# Designing a minibinder against an Orf172 domain protein

The target is the bacteriophage T5 Orf172 DNA-binding domain-containing protein from Kyanoviridae.

Target sequence: MNGQKLPKPFLHESVDPKPFNGFDRDDKRPGYAYVYVFAECSRHGIPMGNVKIGYTTSITKRYKELQHSNGNRLKLMGYWRGEDIRMKHFETSAHYVAMDNHRHGEWFHFKNTREIEQLVKTISELSNETPRP

Starting binder: MNADDVLKELKKLMKKHMTSLSDKEIDAIVKQVKKELEKAQRKNPGMNIMDIANKVKLLLLKVIYAFDPTLIQEAVEAAKELREEFRRRVRAQ

This is the structural model for those sequences.
């Protein structure tokens, strides 16, 4: 496999009721996929604890699907992009990082925003290559 | 209980769960995990045995993902058992 770098996660908060709008259409590229972390938030944009960790070929489409069926605002806490087969295995690693917080399906529960941020940081560390000279 | 105890158990669990790896490959992976663990211990000299076990399991996944991502599910099984083993040892003290 080519050793492509995963994109860095980003975090944002929204106090505006308008949702995260996702990325433009050039995010859909053959052979690429994402692992993502979405948090359910209060109407004020504060994560309430529930987090979905998943895999998709389009974060924008997945966000719309998840938001449609969820009365709480969703906030993208982190994401990683890479070759689709590698990203499926990366999703497995991300689920393992969160396993003690598992609720059911691909949903996990964390006590506060800081724990969710630590989750994202820990998952990001799994993508880093062993240091080189 | 110390870092060498955790790494010895890791090697045992890799042999049990990651049967497609040769002994040489397992030894090389454990050596890399040990190297990274020593860096982490220098940054946090106060790591207790559960801190060490938790770090080793994450380092295993990181090293395996770089080596061969198709082995991640097997590495997860080894990591689960490693954590449970050291939970048991700590409780028994």
């Amino acid at each position: 496999m080519n050793g492509q770098k995963l994109p860095k996660p980003f975090l944002h908060e929204s106090v505006d009721p308008k949702p995260f709008n996702g990325f433009d259409r050039d995010d859909k590229r053959p052979g690429y996929a994402y692992v993502y972390v979405f948090a359910e938030c209060s109407r004020h944009g504060i994560p309430m604890g529930n987090v979905k960790i998943g895999y998709t070929t389009s974060i924008t489409k997945r966000y719309k699907e998840l938001q449609h069926s969820n009365g709480n605002r969703l906030k993208l806490m982190g994401y990683w992009r890479g070759e689709d087969i590698r990203m499926k295995h990366f999703e497995t690693s991300a689920h393992y990082v969160a396993m003690d917080n598992h609720r059911h399906g691909e949903w996990f529960h964390f006590k506060n925003t800081r724990e969710i941020e630590q989750l994202v940081k820990t998952i990001s560390e799994l993508s880093n290559e062993t240091p080189r000279p | 209980m110390n870092a060498d105890d955790v790494l010895k158990e890791l090697k045992k669990l890799m042999k049990k769960h990651m049967t497609s790896l040769s002994d040489k490959e397992i030894d090389a992976i454990v050596k890399q995990v040990k190297k990274e663990l020593e860096k982490a211990q220098r940054k946090n000299p106060g790591m207790n045995i559960m801190d060490i076990a938790n770090k080793v399991k994450l380092l295993l996944l990181k090293v395996i993902y770089a080596f061969d991502p198709t082995l991640i599910q097997e590495a997860v099984e080894a990591a689960k058992e490693l954590r449970e083993e050291f939970r048991r040892r700590v409780r028994a003290q």

All structures and binding changes described here are computed predictions, not laboratory measurements.

## 1. Gln32→Leu + Tyr65→Ser

Frankly, the Gln32→Leu + Tyr65→Ser mutant looks like a large step backward in predicted binding from the template, meaning the best design so far. Binder Tyr65 lies against target Arg86 and Phe90; serine keeps only a backbone hydrogen bond to Arg86. Binder residue 32 trades target Thr130 for Pro133, and binder Lys62 leaves target Leu126. The missing ring is a plausible culprit, though neither swap is tested alone.

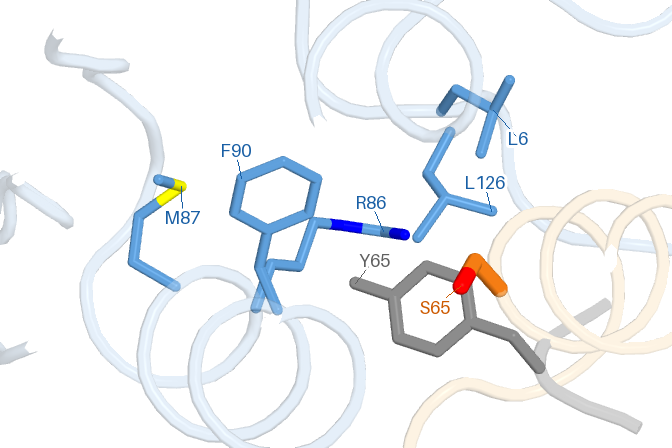
Tyr65→Ser near target Arg86 and Phe90, with the old side chain gray, the new one orange and target residues blue. In every panel, a dashed line is a polar contact in that particular model; some don't hold up in repeat predictions, and the text doesn't count them.

## 2. Pro69→Thr

Compared with the template, the binder carrying Pro69→Thr shows a predicted loss of affinity. Both residues, in binder helix 4, touch target Arg86 and His89 and hydrogen-bond to His89 through the backbone. The contacts do not explain the loss.

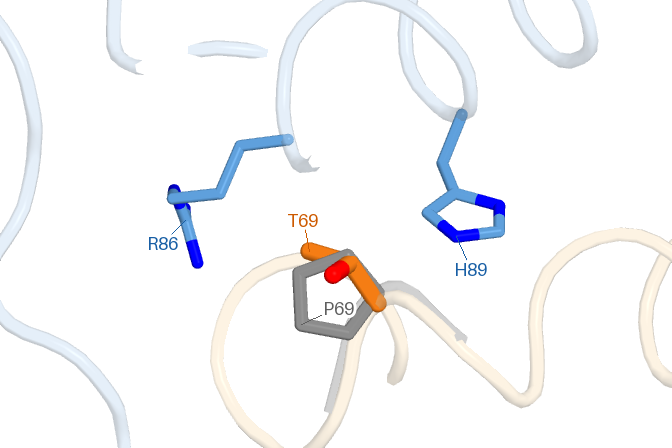
Pro69→Thr beside target Arg86 and His89, with the old binder overlaid on the new pose.

## 3. Leu61→Val

Leu61→Val on the target: a large predicted impairment. In binder helix 3, valine retains leucine's contact with target Tyr96 and adds Ser93. Binder Tyr65 gains target His89, while binder Gln32 loses target Thr130. Shape may matter more than the number of neighbors, since valine is shorter and suits helices less well.

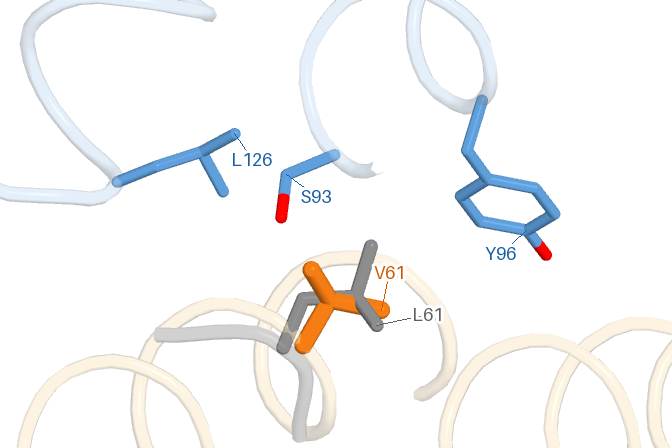
Leu61→Val with target Ser93, Tyr96 and Leu126.

## 4. Gln32→Lys + Leu58→Ala

Once Gln32→Lys + Leu58→Ala is introduced, the binder is predicted to bind much more weakly. In the template, these residues meet target Thr130 and Thr122, respectively. The mutant cannot be placed reliably, so its contacts are unknown. Trimming leucine may remove useful hydrophobic surface, but the lysine could also contribute.

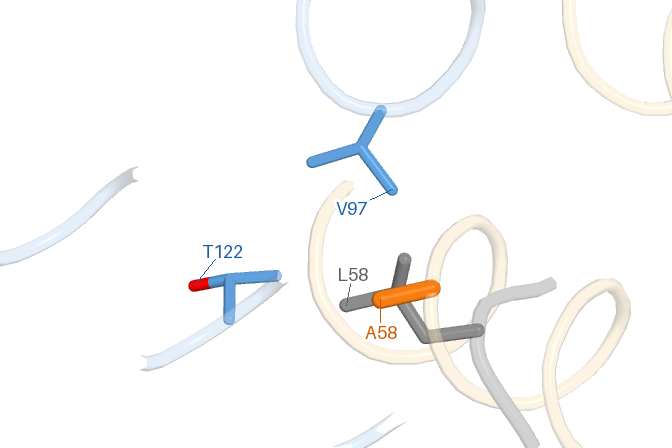
Leu58→Ala near target Val97 and Thr122.

## 5. Gln32→Ser + Leu61→Gln

The Gln32→Ser + Leu61→Gln mutant looks like a major setback in modelled binding. Its placement is also too uncertain to interpret. Glutamine puts a polar amide where leucine meets target Tyr96, which could be costly to bury, although the serine's effect cannot be separated out.

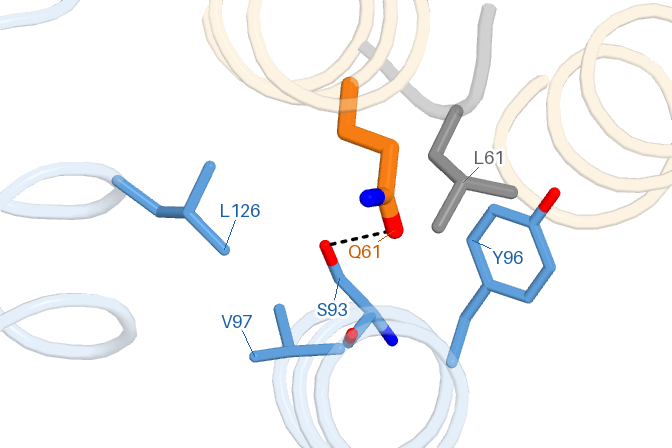
Leu61→Gln among target Ser93, Tyr96, Val97 and Leu126.

## 6. Lys43→Glu + Tyr65→Phe

Relative to the template, the binder carrying Lys43→Glu + Tyr65→Phe gains predicted affinity. Without the hydroxyl, the ring loses its hydrogen bond to the target's Arg86 backbone and settles against Leu6, Phe90 and Ser127. The binder shifts, and its Gln32 leaves target Thr130. A nonpolar ring may suit this largely hydrophobic patch, though binder residue 43, which has no stable target contact, could act indirectly. Both swaps enter the template.

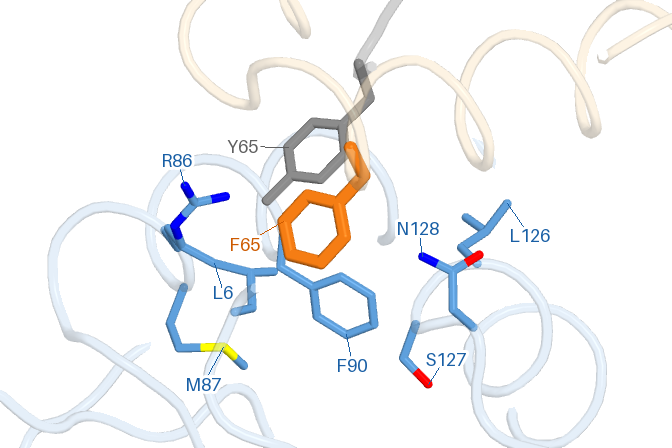
Tyr65→Phe with target Leu6, Arg86, Phe90 and Ser127.

## 7. Ala66→Asn

Ala66→Asn on the target: probably a wash, by prediction. Alanine only grazes target Asn128. Asparagine hydrogen-bonds to target Asn128, Thr130 and Arg132 and touches Glu129, while the shifted binder makes further contacts with the target's tail. Ordering a possibly flexible tail may cost what these bonds provide. Ala66 stays.

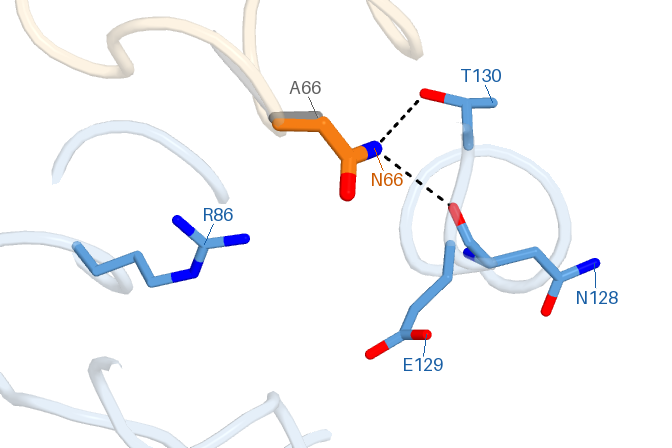
Ala66→Asn beside target Asn128, Glu129 and Thr130.

## 8. Leu58→Ile + Arg83→Ile

With Leu58→Ile + Arg83→Ile in place, the binder becomes weaker in the prediction. Ile58 keeps target Thr122 and adds Glu125. Ile83 only brushes target Tyr96 and cannot form arginine's salt bridge to target Asp100. As the pose shifts, binder Arg87 takes over that bridge, so lost charge pairing is an incomplete explanation.

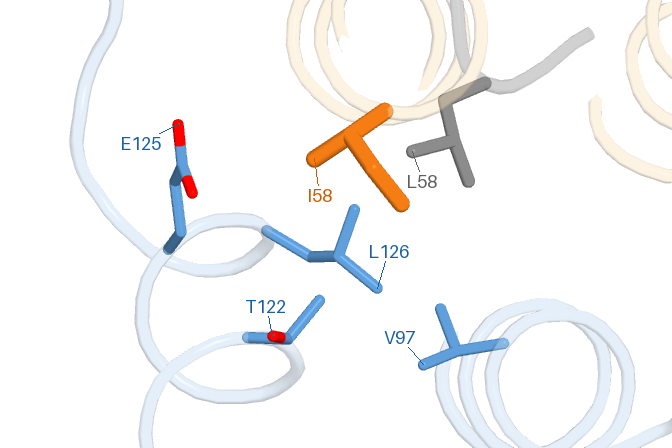
Leu58→Ile near target Thr122, Glu125 and Leu126.

## 9. Phe65→Tyr + Leu71→Gln

Honestly, the Phe65→Tyr + Leu71→Gln mutant looks like a step backward in computed affinity. Tyrosine keeps target Leu6 and Phe90 and engages Arg86, but loses Ser127. This fits a preference for phenylalanine without proving it, since binder residue 71, though lacking stable target contacts, could affect the fold.

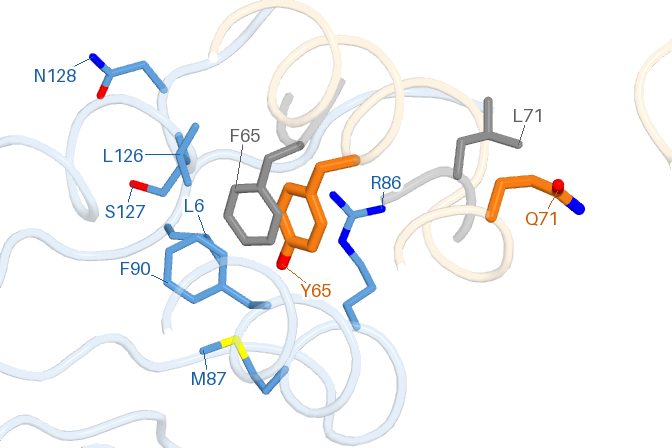
Phe65→Tyr + Leu71→Gln, shown with target Leu6, Arg86, Phe90 and Ser127.

## 10. Phe65→Met + Pro69→Val

Next to the template, the binder carrying Phe65→Met + Pro69→Val shows lower predicted affinity. In a shifted pose, methionine meets target Arg86 and Phe90 but misses Leu6 and Ser127. Valine preserves proline's contacts. A flexible chain may replace a flat ring poorly, and valine is β-branched like the threonine in mutant 2, so either swap could be responsible.

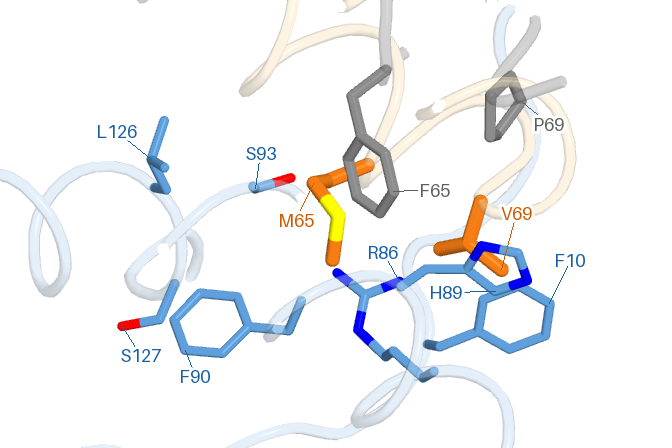
Phe65→Met + Pro69→Val near target Arg86, His89 and Phe90.

## 11. Gln73→Glu

Gln73→Glu on the target: a predicted improvement. Glutamine, in binder helix 4, hardly reaches target Thr92. Glutamate rests against it and hydrogen-bonds to both Thr92 and target His89, which binder Thr70 now touches too. The carboxylate, a stronger acceptor than the amide, probably suits these donors. Glu73 joins the template.

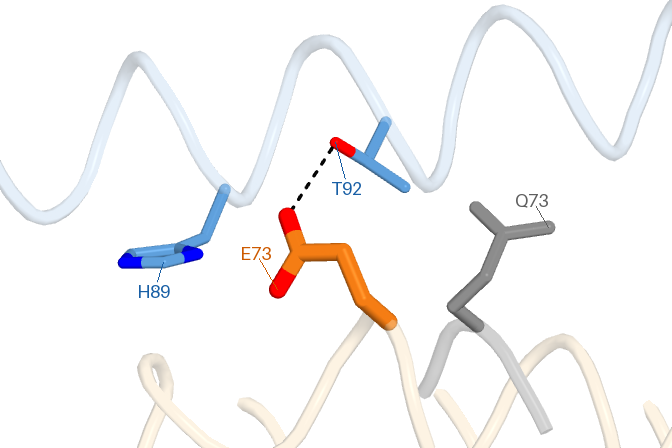
Gln73→Glu with target His89 and Thr92.

## 12. Lys62→Ala + Glu73→Lys

Once Lys62→Ala + Glu73→Lys is introduced, the binder is expected to bind far more weakly. Ala62 still touches target Leu126, but Lys73 loses both of glutamate's hydrogen bonds. The pose shifts, and binder Thr70 leaves target His89. Removing the acceptor is the likelier cause, although the alanine may contribute.

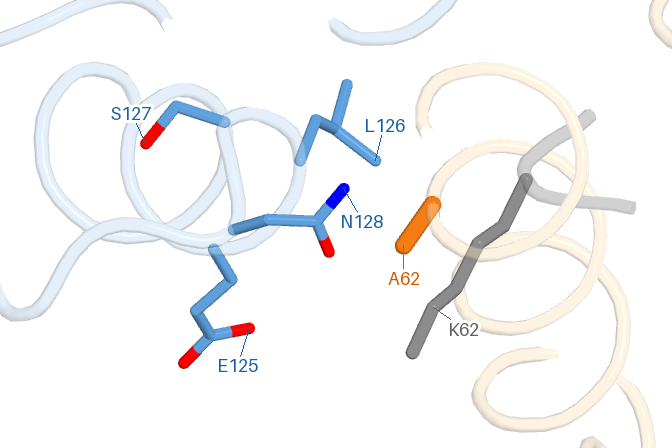
Lys62→Ala near target Leu126 and Asn128.

## 13. Asn2→Ser + Lys57→Ala

The Asn2→Ser + Lys57→Ala mutant looks like a step forward in predicted binding. Binder residue 2 has no lasting target contact, and Ala57 gives up most of lysine's contact with target Tyr96. Binder Leu58 now reaches Tyr96, Leu61 adds target Ser93, and Arg87 pairs with target Asp100, although Thr70 loses target His89. Removing lysine may let the helices seat better, but neither swap is isolated. Both enter the template.

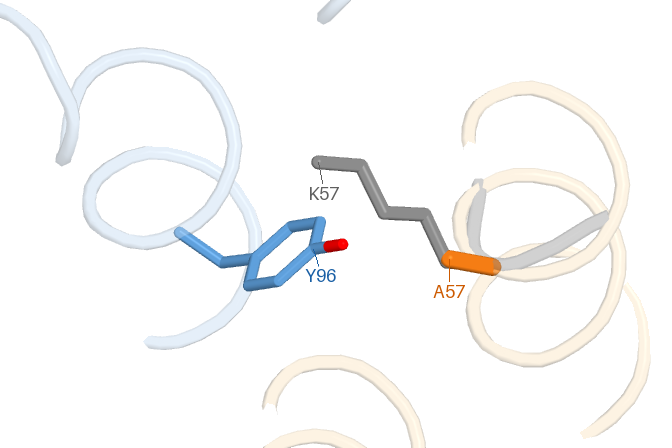
Lys57→Ala beside target Tyr96, with the old binder overlaid on the new pose.

## 14. Pro69→Ala

Compared with the template, the binder carrying Pro69→Ala shows essentially unchanged predicted affinity. Alanine keeps proline's contacts with target Arg86 and His89, and binder Thr70 regains His89. The proline ring thus seems dispensable, and the earlier losses with threonine and valine may reflect β-branching. Pro69 stays.

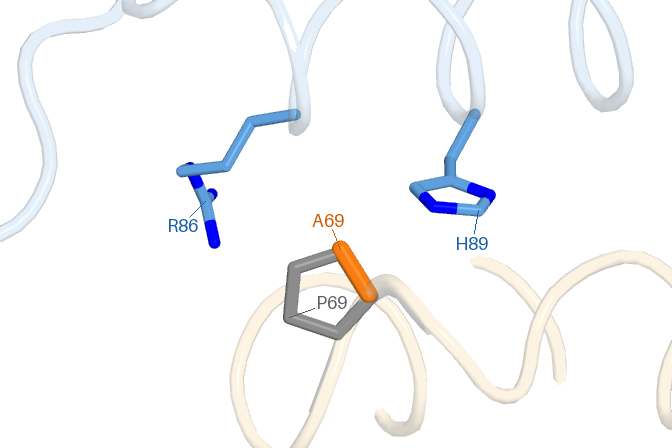
Pro69→Ala beside target Arg86 and His89.

## 15. Ile72→Tyr + Arg83→Phe

Ile72→Tyr + Arg83→Phe on the target: a severe predicted impairment. No dependable binding arrangement emerges. In the template, Ile72 fits against target His89 and Thr92, while Arg83 touches target Tyr96 and pairs with Asp100. Tyrosine may crowd the first site, and phenylalanine cannot form the salt bridge; either could matter.

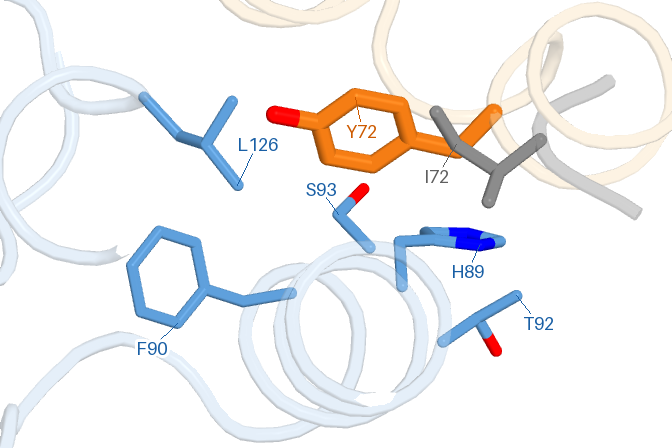
Ile72→Tyr among target His89, Phe90, Thr92 and Ser93.

## 16. Leu61→Ala

After Leu61→Ala is introduced, modelled binding becomes weaker. Alanine loses target Ser93 and Tyr96 and only skims Leu126, while binder Leu58 also loses Tyr96. Together with the valine and glutamine mutants, this suggests a need for leucine's combination of reach and nonpolar shape.

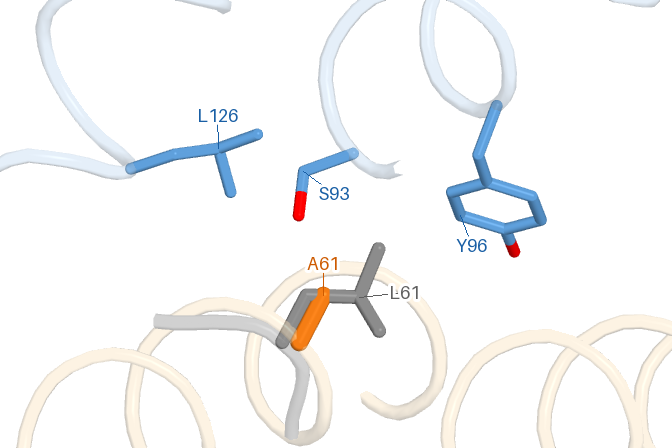
Leu61→Ala with target Ser93, Tyr96 and Leu126.

## 17. Lys80→Phe

Honestly, the Lys80→Phe mutant looks like a wash in predicted affinity. Lysine, in binder helix 4, lies along target Tyr96 and Met99; phenylalanine keeps only Met99. The charge appears unnecessary, but the ring brings no net benefit. Lys80 stays.

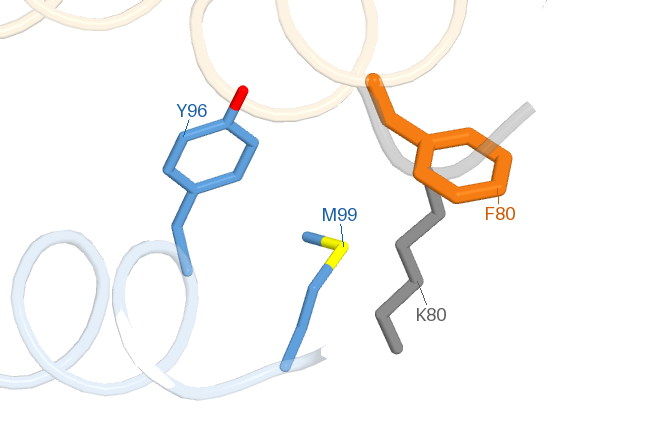
Lys80→Phe beside target Tyr96 and Met99.

## 18. Ala57→Tyr + Phe65→Leu

Against the template, the binder carrying Ala57→Tyr + Phe65→Leu shows a large loss of predicted affinity. Tyr57 contacts target Tyr96, and binder Leu58 loses that contact. Leu65 keeps target Phe90 and gains His89, but gives up Arg86 and Ser127. Binder Phe67 picks up target Pro133. Renewed bulk at 57 and the missing ring at 65 are both plausible causes.

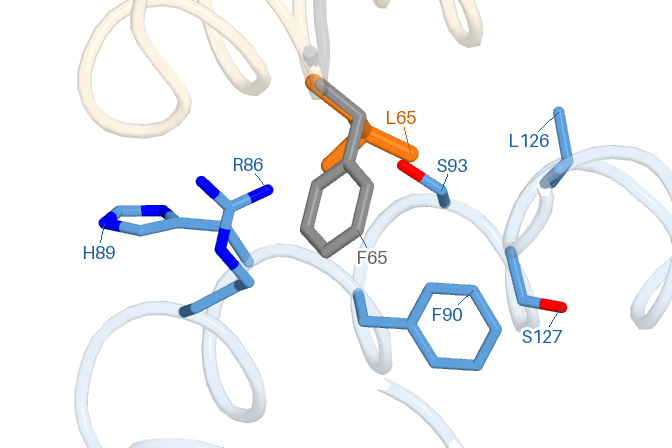
Phe65→Leu near target Arg86, His89, Phe90 and Ser127.

## What the target wants

The best design is mutant 13, which accumulates Asn2→Ser + Lys43→Glu + Lys57→Ala + Tyr65→Phe + Gln73→Glu. It is predicted to bind far better than the starting binder, with a confidently modelled interface.

Final binder: MSADDVLKELKKLMKKHMTSLSDKEIDAIVKQVKKELEKAQRENPGMNIMDIANKVALLLLKVIFAFDPTLIEEAVEAAKELREEFRRRVRAQ

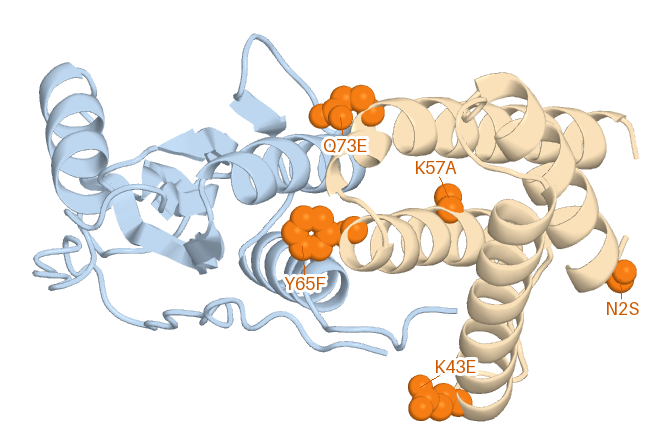
The final complex, with the target pale blue, the binder pale orange and side chains that differ from the start as orange spheres.

Binder helices 3 and 4 carry the interface. On helix 3, the predictions favor Leu61 against target Ser93 and Tyr96. Based on paired swaps, they also favor a small residue at 57, Leu58 against target Tyr96, Thr122 and Leu126, and Phe65 against target Arg86, Phe90 and Ser127.

On helix 4, they favor proline or alanine at 69 and glutamate at 73, facing target His89 and Thr92. Ile72 and Arg83 appear worth keeping, though neither is changed alone, while position 80 accepts lysine or phenylalanine. In the final model, binder Val76 and Ala79 also cover target Tyr96, Arg83 and Arg87 pair with target Asp100, and Lys55 pairs with target Glu125.

The predictions argue against shortening Leu61 or placing threonine at 69. More tentatively, they disfavor nonaromatic residues at 65, lysine at 73 and bulk at 57 or 72. Extra hydrogen bonds to the target's tail bring no predicted gain.